The target is large ribosomal subunit protein uL6 from Bacillota.

Target sequence: MSRIGFKPVVLPEGVSVEIGESVVTVKGPKGELSVAYPSTVSVEVKDGKELVCHRKDEEIRTLEMHGTVRANIANAVKGVHEGFVKELEISGIGYRCEMRGTSLVLHVGFSHEVVVAPLDGVKITAKDETHIAVEGIDKQKVGQTAALIHDTKRPEPYGGKGIKYKGEVIIRKEGKRAAATSKK

Starting binder: DEERERLLAKREELVDRAAAALREYGIDEAEVEANQRELRYYARISAERGDNESLVDQAMATLNFVANLPALSAEQKARLVATLSEIFERMLQ

Modelled complex:
């Protein structure tokens, strides 16, 4: 019981893992990412198809670390295989975006333009003047880059002007502050 | 009480030890200081609340930051991750 981990991470075709000391390297068609694991967690590959994380003991701190390691590996597998995409939409008359090199330029009602550079390994694409795609293999970096764009001009509750995530429902009465998502 | 004070003092020392380990590997001082601030904050809050979830999350983020540093060799990454992991395990005791 205590040495049985969470559900295994399925390794899709084209994804391989190299288990080193304290670091697992996940390789796939879109690139590679490394995931750290502490000494209280061990990692193995079964039959070349599944990755299993085991915990050393039943301590709450070990259980939390084990779950985080497993989640990080699952995200790395998906990232190097399929990638992560966040899409954003700009609403408002005169609001628009364009690419300047690898950076996104936003014109969203300020007296100045706003330039957003992607984090390492992340690509921003202005699909047109009002549609933005943020892509990469690292889920956290994609999310952080998308958040920088989104927080430039959050949607207004009454007029709907601003930058929203695709499929985001605009809360009509109160704005929500960006959570410190990098801290959780 | 005295137990909580002892825990906080131990965690402050271990946070400083983690920062020193990062500096030893030549990691940018701004990154080291930011990480040290985050670890110190969550070490204190979790001791006050009796819940280590956010501290574990920050510890794991630090380990993954190291694991993906382009300037370090695979051997250096493994060694630094192992050193930091030991520090974080002591912090969570």
């Amino acid at each position: 019981m205590s040495r049985i981990g969470f559900k295994p991470v399925v390794l899709p075709e084209g994804v391989s893992v190299e288990i080193g000391e304290s670091v697992v390297t996940v390789k796939g068609p879109k690139g590679e990412l490394s995931v750290a694991y502490p000494s209280t967690v061990s990692v193995e590959v079964k039959d070349g198809k599944e990755l299993v994380c085991h915990r050393k003991d039943e301590e709450i701190r070990t259980l939390e670390m084990h779950g985080t390691v497993r989640a990080n590996i699952a995200n790395a597998v998906k990232g190097v295989h399929e990638g992560f995409v966040k899409e954003l939409e700009i609403s408002g008359i005169g609001y628009r975006c364009e690419m300047r090199g690898t950076s996104l330029v936003l014109h969203v009602g300020f007296s100045h333009e706003v330039v957003v550079a992607p984090l390492d390994g992340v690509k921003i694409t202005a699909k047109d003047e009002t549609h933005i795609a943020v892509e990469g293999i690292d889920k956290q970096k994609v999310g952080q880059t998308a958040a920088l764009i989104h927080d430039t001009k959050r949607p207004e509750p009454y007029g709907g002007k601003g930058i929203k995530y695709k499929g985001e429902v605009i809360i009509r009465k109160e704005g929500k502050r960006a959570a410190a998502t990098s801290k959780k | 009480d005295e137990e909580r004070e002892r825990l906080l003092a131990k965690r402050e020392e271990l946070v400083d030890r983690a920062a020193a380990a990062l500096r030893e590997y030549g990691i940018d001082e701004a990154e080291v200081e930011a990480n040290q601030r985050e670890l110190r904050y969550y070490a204190r809050i979790s001791a006050e609340r009796g819940d280590n979830e956010s501290l574990v999350d920050q510890a794991m983020a630090t380990l993954n930051f190291v694991a993906n540093l382009p300037a370090l060799s695979a051997e250096q990454k493994a060694r630094l991750v192992a050193t930091l992991s030991e520090i974080f395990e002591r912090m969570l005791q």

All structures and outcomes here are model predictions, untested by experiment.

## Mutant 1

Q: How does L63Y+V81I compare with the starting binder, our first reference?

A: It comes out far behind in the prediction, with no reliable placement on the target. Binder L63, in helix 3, grazed target A36, while V81, in helix 4, lay against target S22 and A36. Both swaps add bulk, which may crowd this patch.

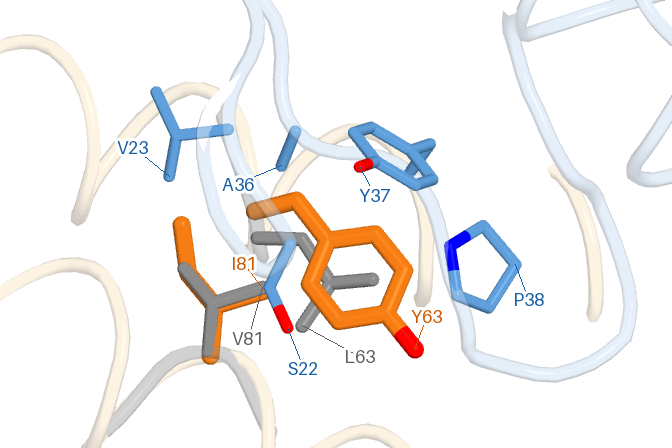
L63Y+V81I overlaid on the reference pose near target S22, V23 and A36, with old side chains gray, new ones orange and target residues blue. Here and below, any dashes link polar atoms that lie close in one sampled model; the text goes by what most predictions agree on, which may be fewer bonds.

## Mutant 2

Q: What does L63R+N64D do in helix 3?

A: The predicted effect is strongly negative, and the binding mode becomes uncertain. Binder N64 hydrogen-bonded to the backbone of target A36. Aspartate lacks its amide hydrogen donor, and arginine brings charge beside that same nonpolar alanine, so either could be responsible.

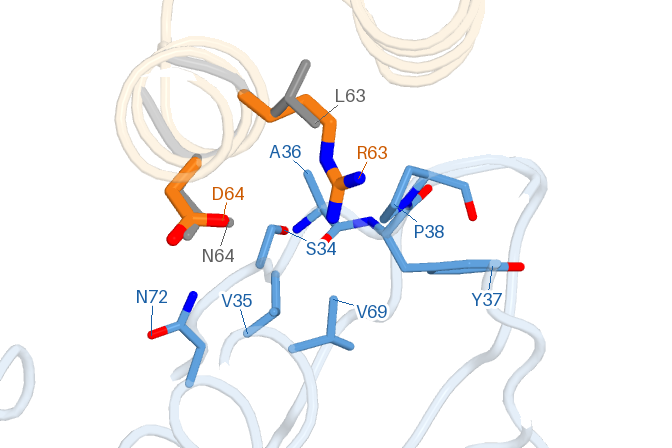
L63R+N64D overlaid on the reference pose near target S34, V35 and A36.

## Mutant 3

Q: How does N52R+A61F, also in helix 3, fare?

A: It is predicted to bind far better and becomes the reference. Binder N52 hardly reached target E64, whereas positively charged R52 packs against it and forms a salt bridge. F61 rests a ring on target Q140, where alanine had no stable contact. Binder helix 2 also gains contacts with target L119, Q144 and L148. The swaps' separate contributions are unknown.

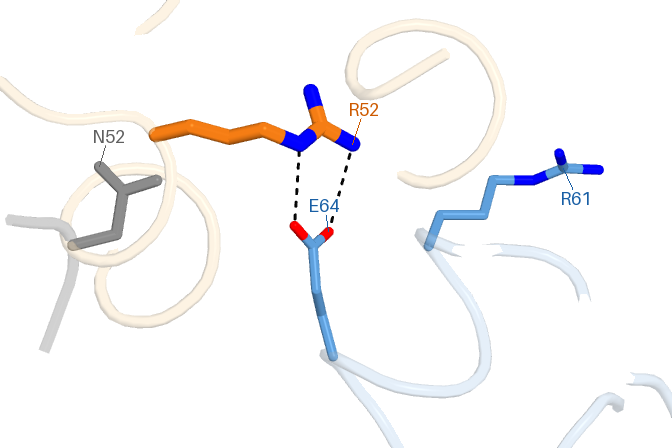
N52R near target R61 and E64, with the old binder overlaid on the new pose.

## Mutant 4

Q: What happens with F61I+A67V in helix 3?

A: This mutant comes out behind in the prediction. Binder I61 still meets target Q140, though perhaps less fully than a flat ring. V67 trades alanine's contact with target V23 for S34 and A36. Binder helix 4 loses packing on target P38 and M65, suggesting a small shift.

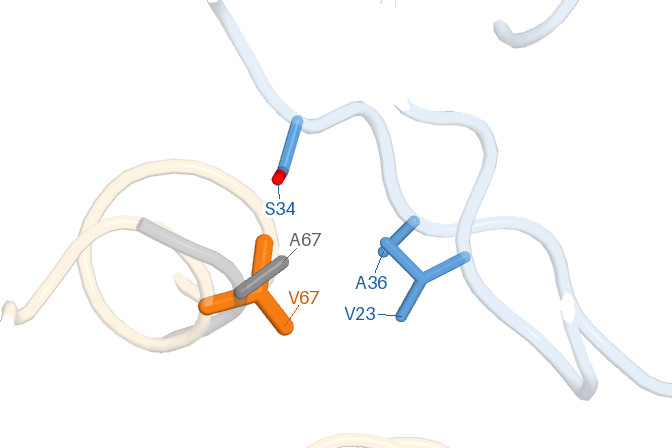
A67V beside target V23, S34 and A36.

## Mutant 5

Q: What about pairing helix 2 and helix 3 swaps in E38A+L63Y?

A: It is predicted to bind much worse, with no dependable pose. Alanine shortens binder E38, which packed against target L119. L63Y has now appeared in two large setbacks, hinting that tyrosine fits poorly beside target A36, though it was never tried alone.

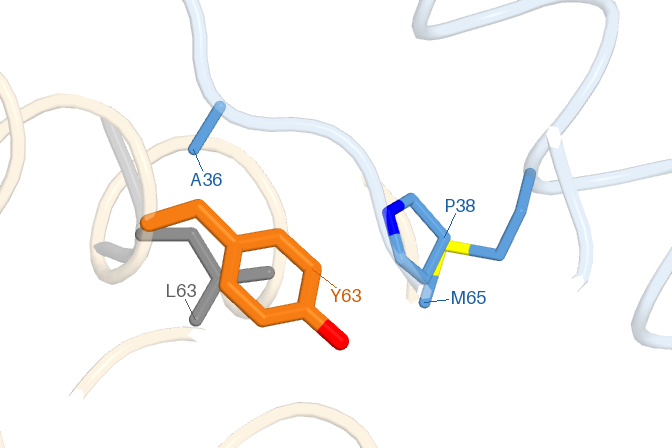
L63Y near target A36, P38 and M65.

## Mutant 6

Q: How does I45R+F65Q, in helices 2 and 3, compare?

A: The predicted effect is positive, making this the new reference. Binder I45 only brushed target Q144 and A147. R45 packs against A147 and forms a salt bridge with target D151, despite the nearby positive charge of target R154. Binder Q65 hydrogen-bonds to target K141, where phenylalanine had no lasting contact. Both swaps plausibly suit this polar helix.

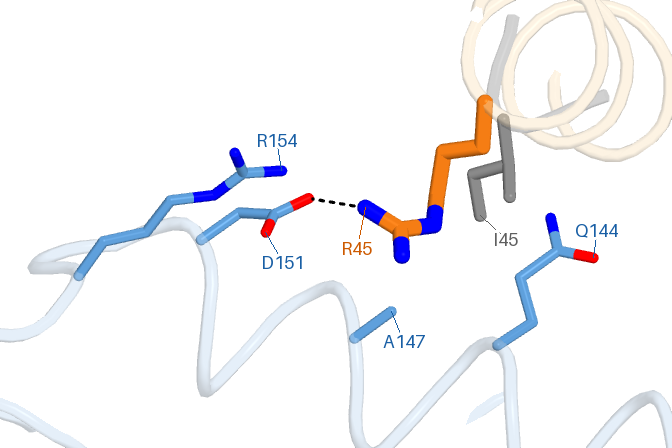
I45R among target Q144, A147, D151 and R154.

## Mutant 7

Q: What follows from E48M+Q65I, in the same two helices?

A: The predicted effect is about neutral, so the reference stays. Binder M48 gives up glutamate's salt bridge with target R154, and I65 merely skims target K141 instead of hydrogen-bonding. Neither link seems essential, which points tentatively to R45 as the source of the previous gain.

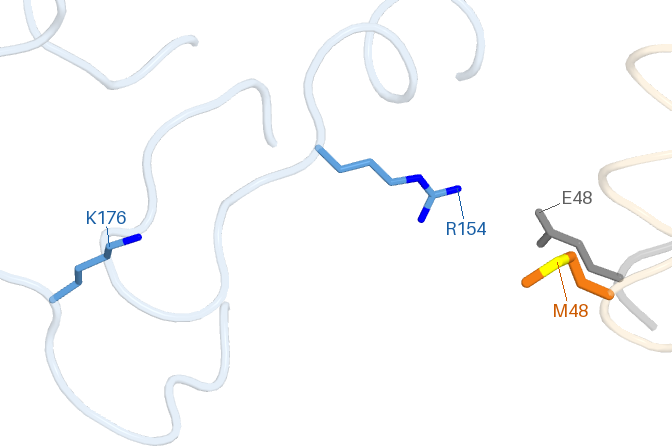
E48M near target R154 and K176.

## Mutant 8

Q: Where does R45M+A67G land?

A: It comes out far behind in the prediction. Binder M45 packs against target Q144 and A147 but cannot form the salt bridge with D151, and the link from binder E48 to target R154 disappears too. G67 loses alanine's contact with target V23, and glycine may also loosen helix 3.

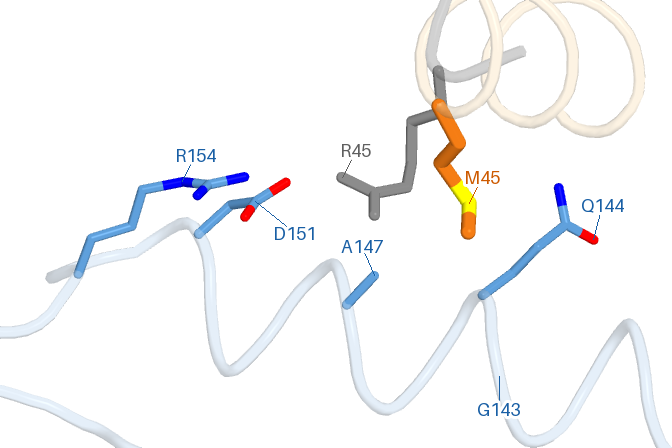
R45M beside target Q144, A147, D151 and R154.

## Mutant 9

Q: What does V81K+S85M do in helix 4?

A: The predicted effect is large and negative, with no clear binding mode. Binder V81 nestled against target S22, V23 and A36, and S85 against target P38. Longer side chains, one of them charged, may not fit such close quarters.

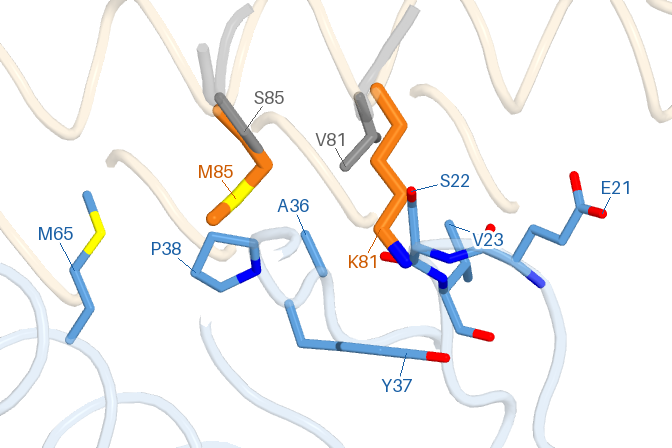
V81K+S85M overlaid on the reference pose near target S22, V23, A36 and P38.

## Mutant 10

Q: How does A67M+L92F, in helices 3 and 4, perform?

A: It is predicted to bind far worse and cannot be placed reliably. Binder A67 sat against target V23, while L92 lightly touched target R61 and M65. Methionine may overfill the alanine's space, although the new ring could also interfere.

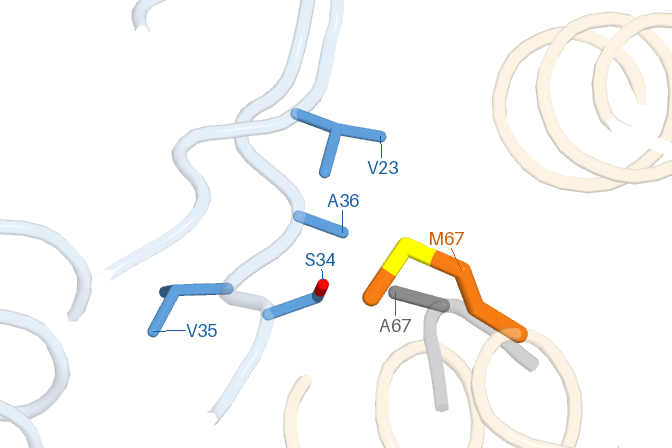
A67M near target V23, S34 and A36.

## Mutant 11

Q: And A67Y+E89H, in those same helices?

A: The prediction puts it far behind. Binder Y67 reaches target V23 and A36, but neighboring N68 loses its hold on target S34, possibly displaced by the ring. Binder H89 gains contacts with target R61 while losing glutamate's hydrogen bond to T40 and packing on M65.

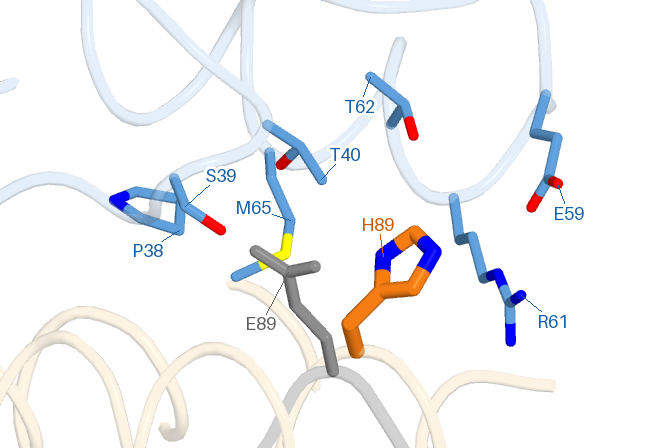
E89H near target T40, R61 and M65.

## Mutant 12

Q: What is the effect of Y41Q+A59I, in helices 2 and 3?

A: It comes out ahead in the prediction and becomes the reference. Binder Y41 packed against target Q144 and L148 and hydrogen-bonded to D151. The slimmer Q41 instead makes a backbone hydrogen bond with Q144, which binder R45 now also packs against. I59 just reaches target M65, where alanine had no steady contact. These contacts do not clearly explain the gain.

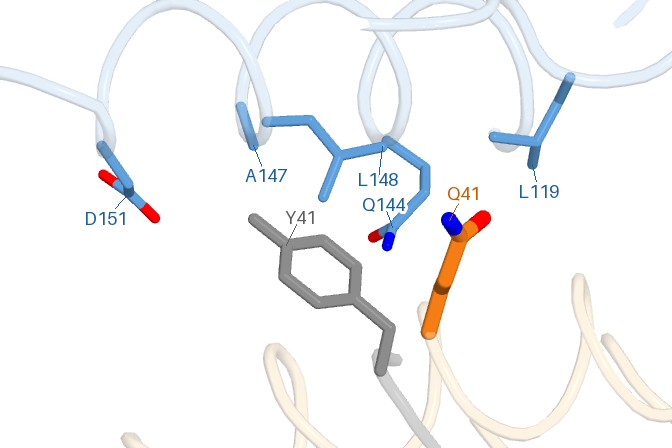
Y41Q beside target Q144, L148 and D151.

## Mutant 13

Q: How does E38V+A82T, in helices 2 and 4, measure up?

A: It comes out roughly level in the prediction and is not kept. Binder V38 retains packing on target L119 but loses glutamate's salt bridge with K141 and hydrogen bond to the D120 backbone. Binder T82 hydrogen-bonds to target S22, which alanine only grazed, and this may offset the losses.

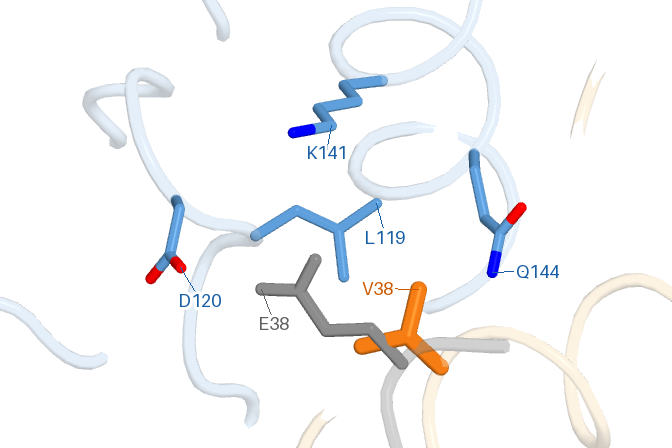
E38V near target L119, D120, K141 and Q144.

## Mutant 14

Q: What comes of V81Y+E89I in helix 4?

A: The predicted effect is strongly negative, and no trustworthy pose emerges. Binder E89 made only glancing contacts around target T40 and R61, whereas V81 fitted against target S22, V23 and A36. Every enlargement of V81 has accompanied a large setback, suggesting limited room.

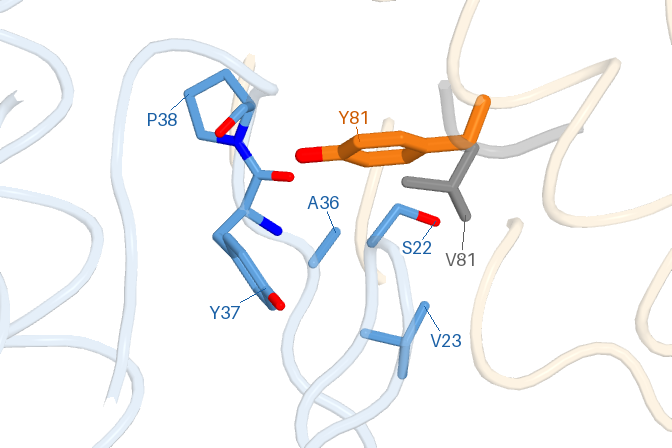
V81Y overlaid on the reference pose near target S22, V23 and A36.

## Mutant 15

Q: How does helix 2 respond to E38W+Y42L?

A: The mutant is predicted to bind much worse. Binder E38 held target L119, D120 and K141, and Y42 lay against target Q144, but neither replacement keeps a stable contact. The salt bridge from binder R45 to target D151 also goes, suggesting that helix 2 pulls away.

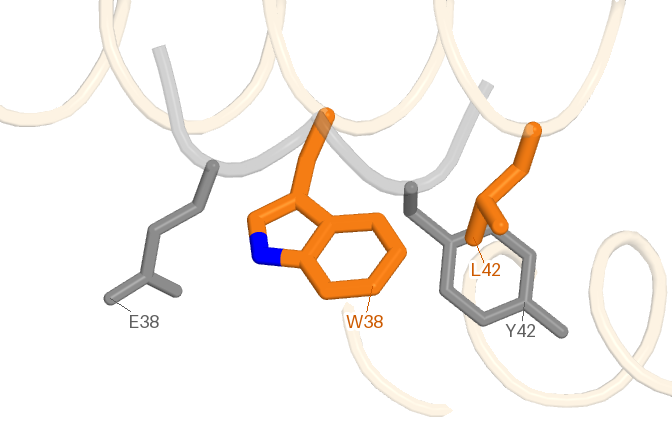
E38W+Y42L with the old binder overlaid on the new pose and no target residue close enough to draw.

## Mutant 16

Q: What does E38K+R52F do across helices 2 and 3?

A: It falls far behind in the prediction. Binder K38 loses glutamate's contacts, plausibly repelled by target K141, and binder Q41, Y42 and R45 lose contacts with target Q144. Binder F52 still packs against target E64 but has no charge for a salt bridge.

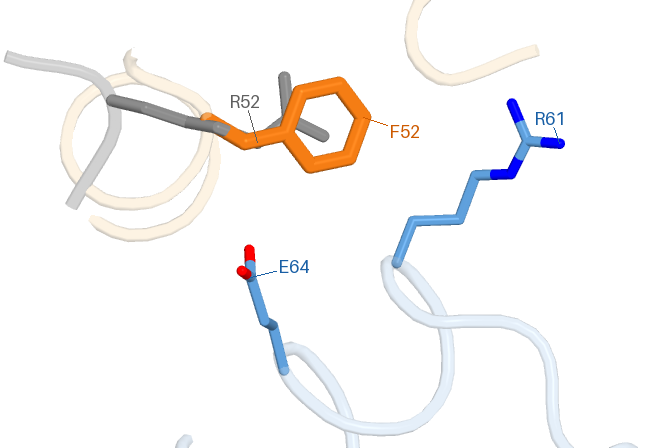
R52F beside target R61 and E64.

## Mutant 17

Q: What is the result of R45I+S85T, in helices 2 and 4?

A: The predicted effect is negative, so the reference stands. Binder I45 packs against target A147 and L148 but forfeits the salt bridge with D151, a likely cost. Binder T85 keeps serine's contact with target P38, although nearby V81 loses its packing on target V23.

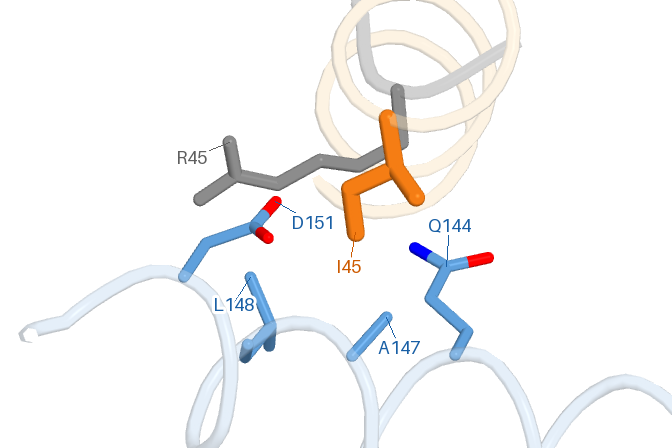
R45I among target Q144, A147, L148 and D151.

## What the predictions favor

The best design is mutant 12, which carries N52R+A61F, I45R+F65Q and Y41Q+A59I. It is predicted to bind far better than the starting binder, with a confidently modelled interface.

Final binder: DEERERLLAKREELVDRAAAALREYGIDEAEVEANQRELRQYARRSAERGDRESLVDQIMFTLNQVANLPALSAEQKARLVATLSEIFERMLQ

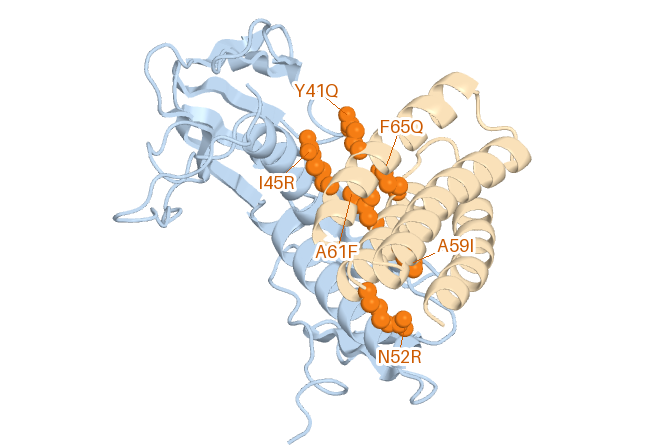
The final complex, with the target pale blue, the binder pale orange and side chains that differ from the start as orange spheres.

Because swaps came in pairs, each single-position preference is an inference. The predictions favor arginine at binder positions 45 and 52, facing target D151 and E64, and a phenylalanine at 61 against target Q140 and K141. Binder helix 2 does well with Q41 and Y42 at target Q144, and with glutamate or valine at 38 against target L119. Binder positions 48 and 65 appear more forgiving.

Along the target strands bearing V23, S34 and A36, the predictions favor a close fit: compact binder A67 and V81, with N64 and N68 hydrogen-bonding to the target backbone and a small S85 against target P38. They argue against enlarging binder positions 63, 67 or 81, placing glycine at 67, putting lysine or tryptophan at 38, or replacing either arginine with a nonpolar side chain.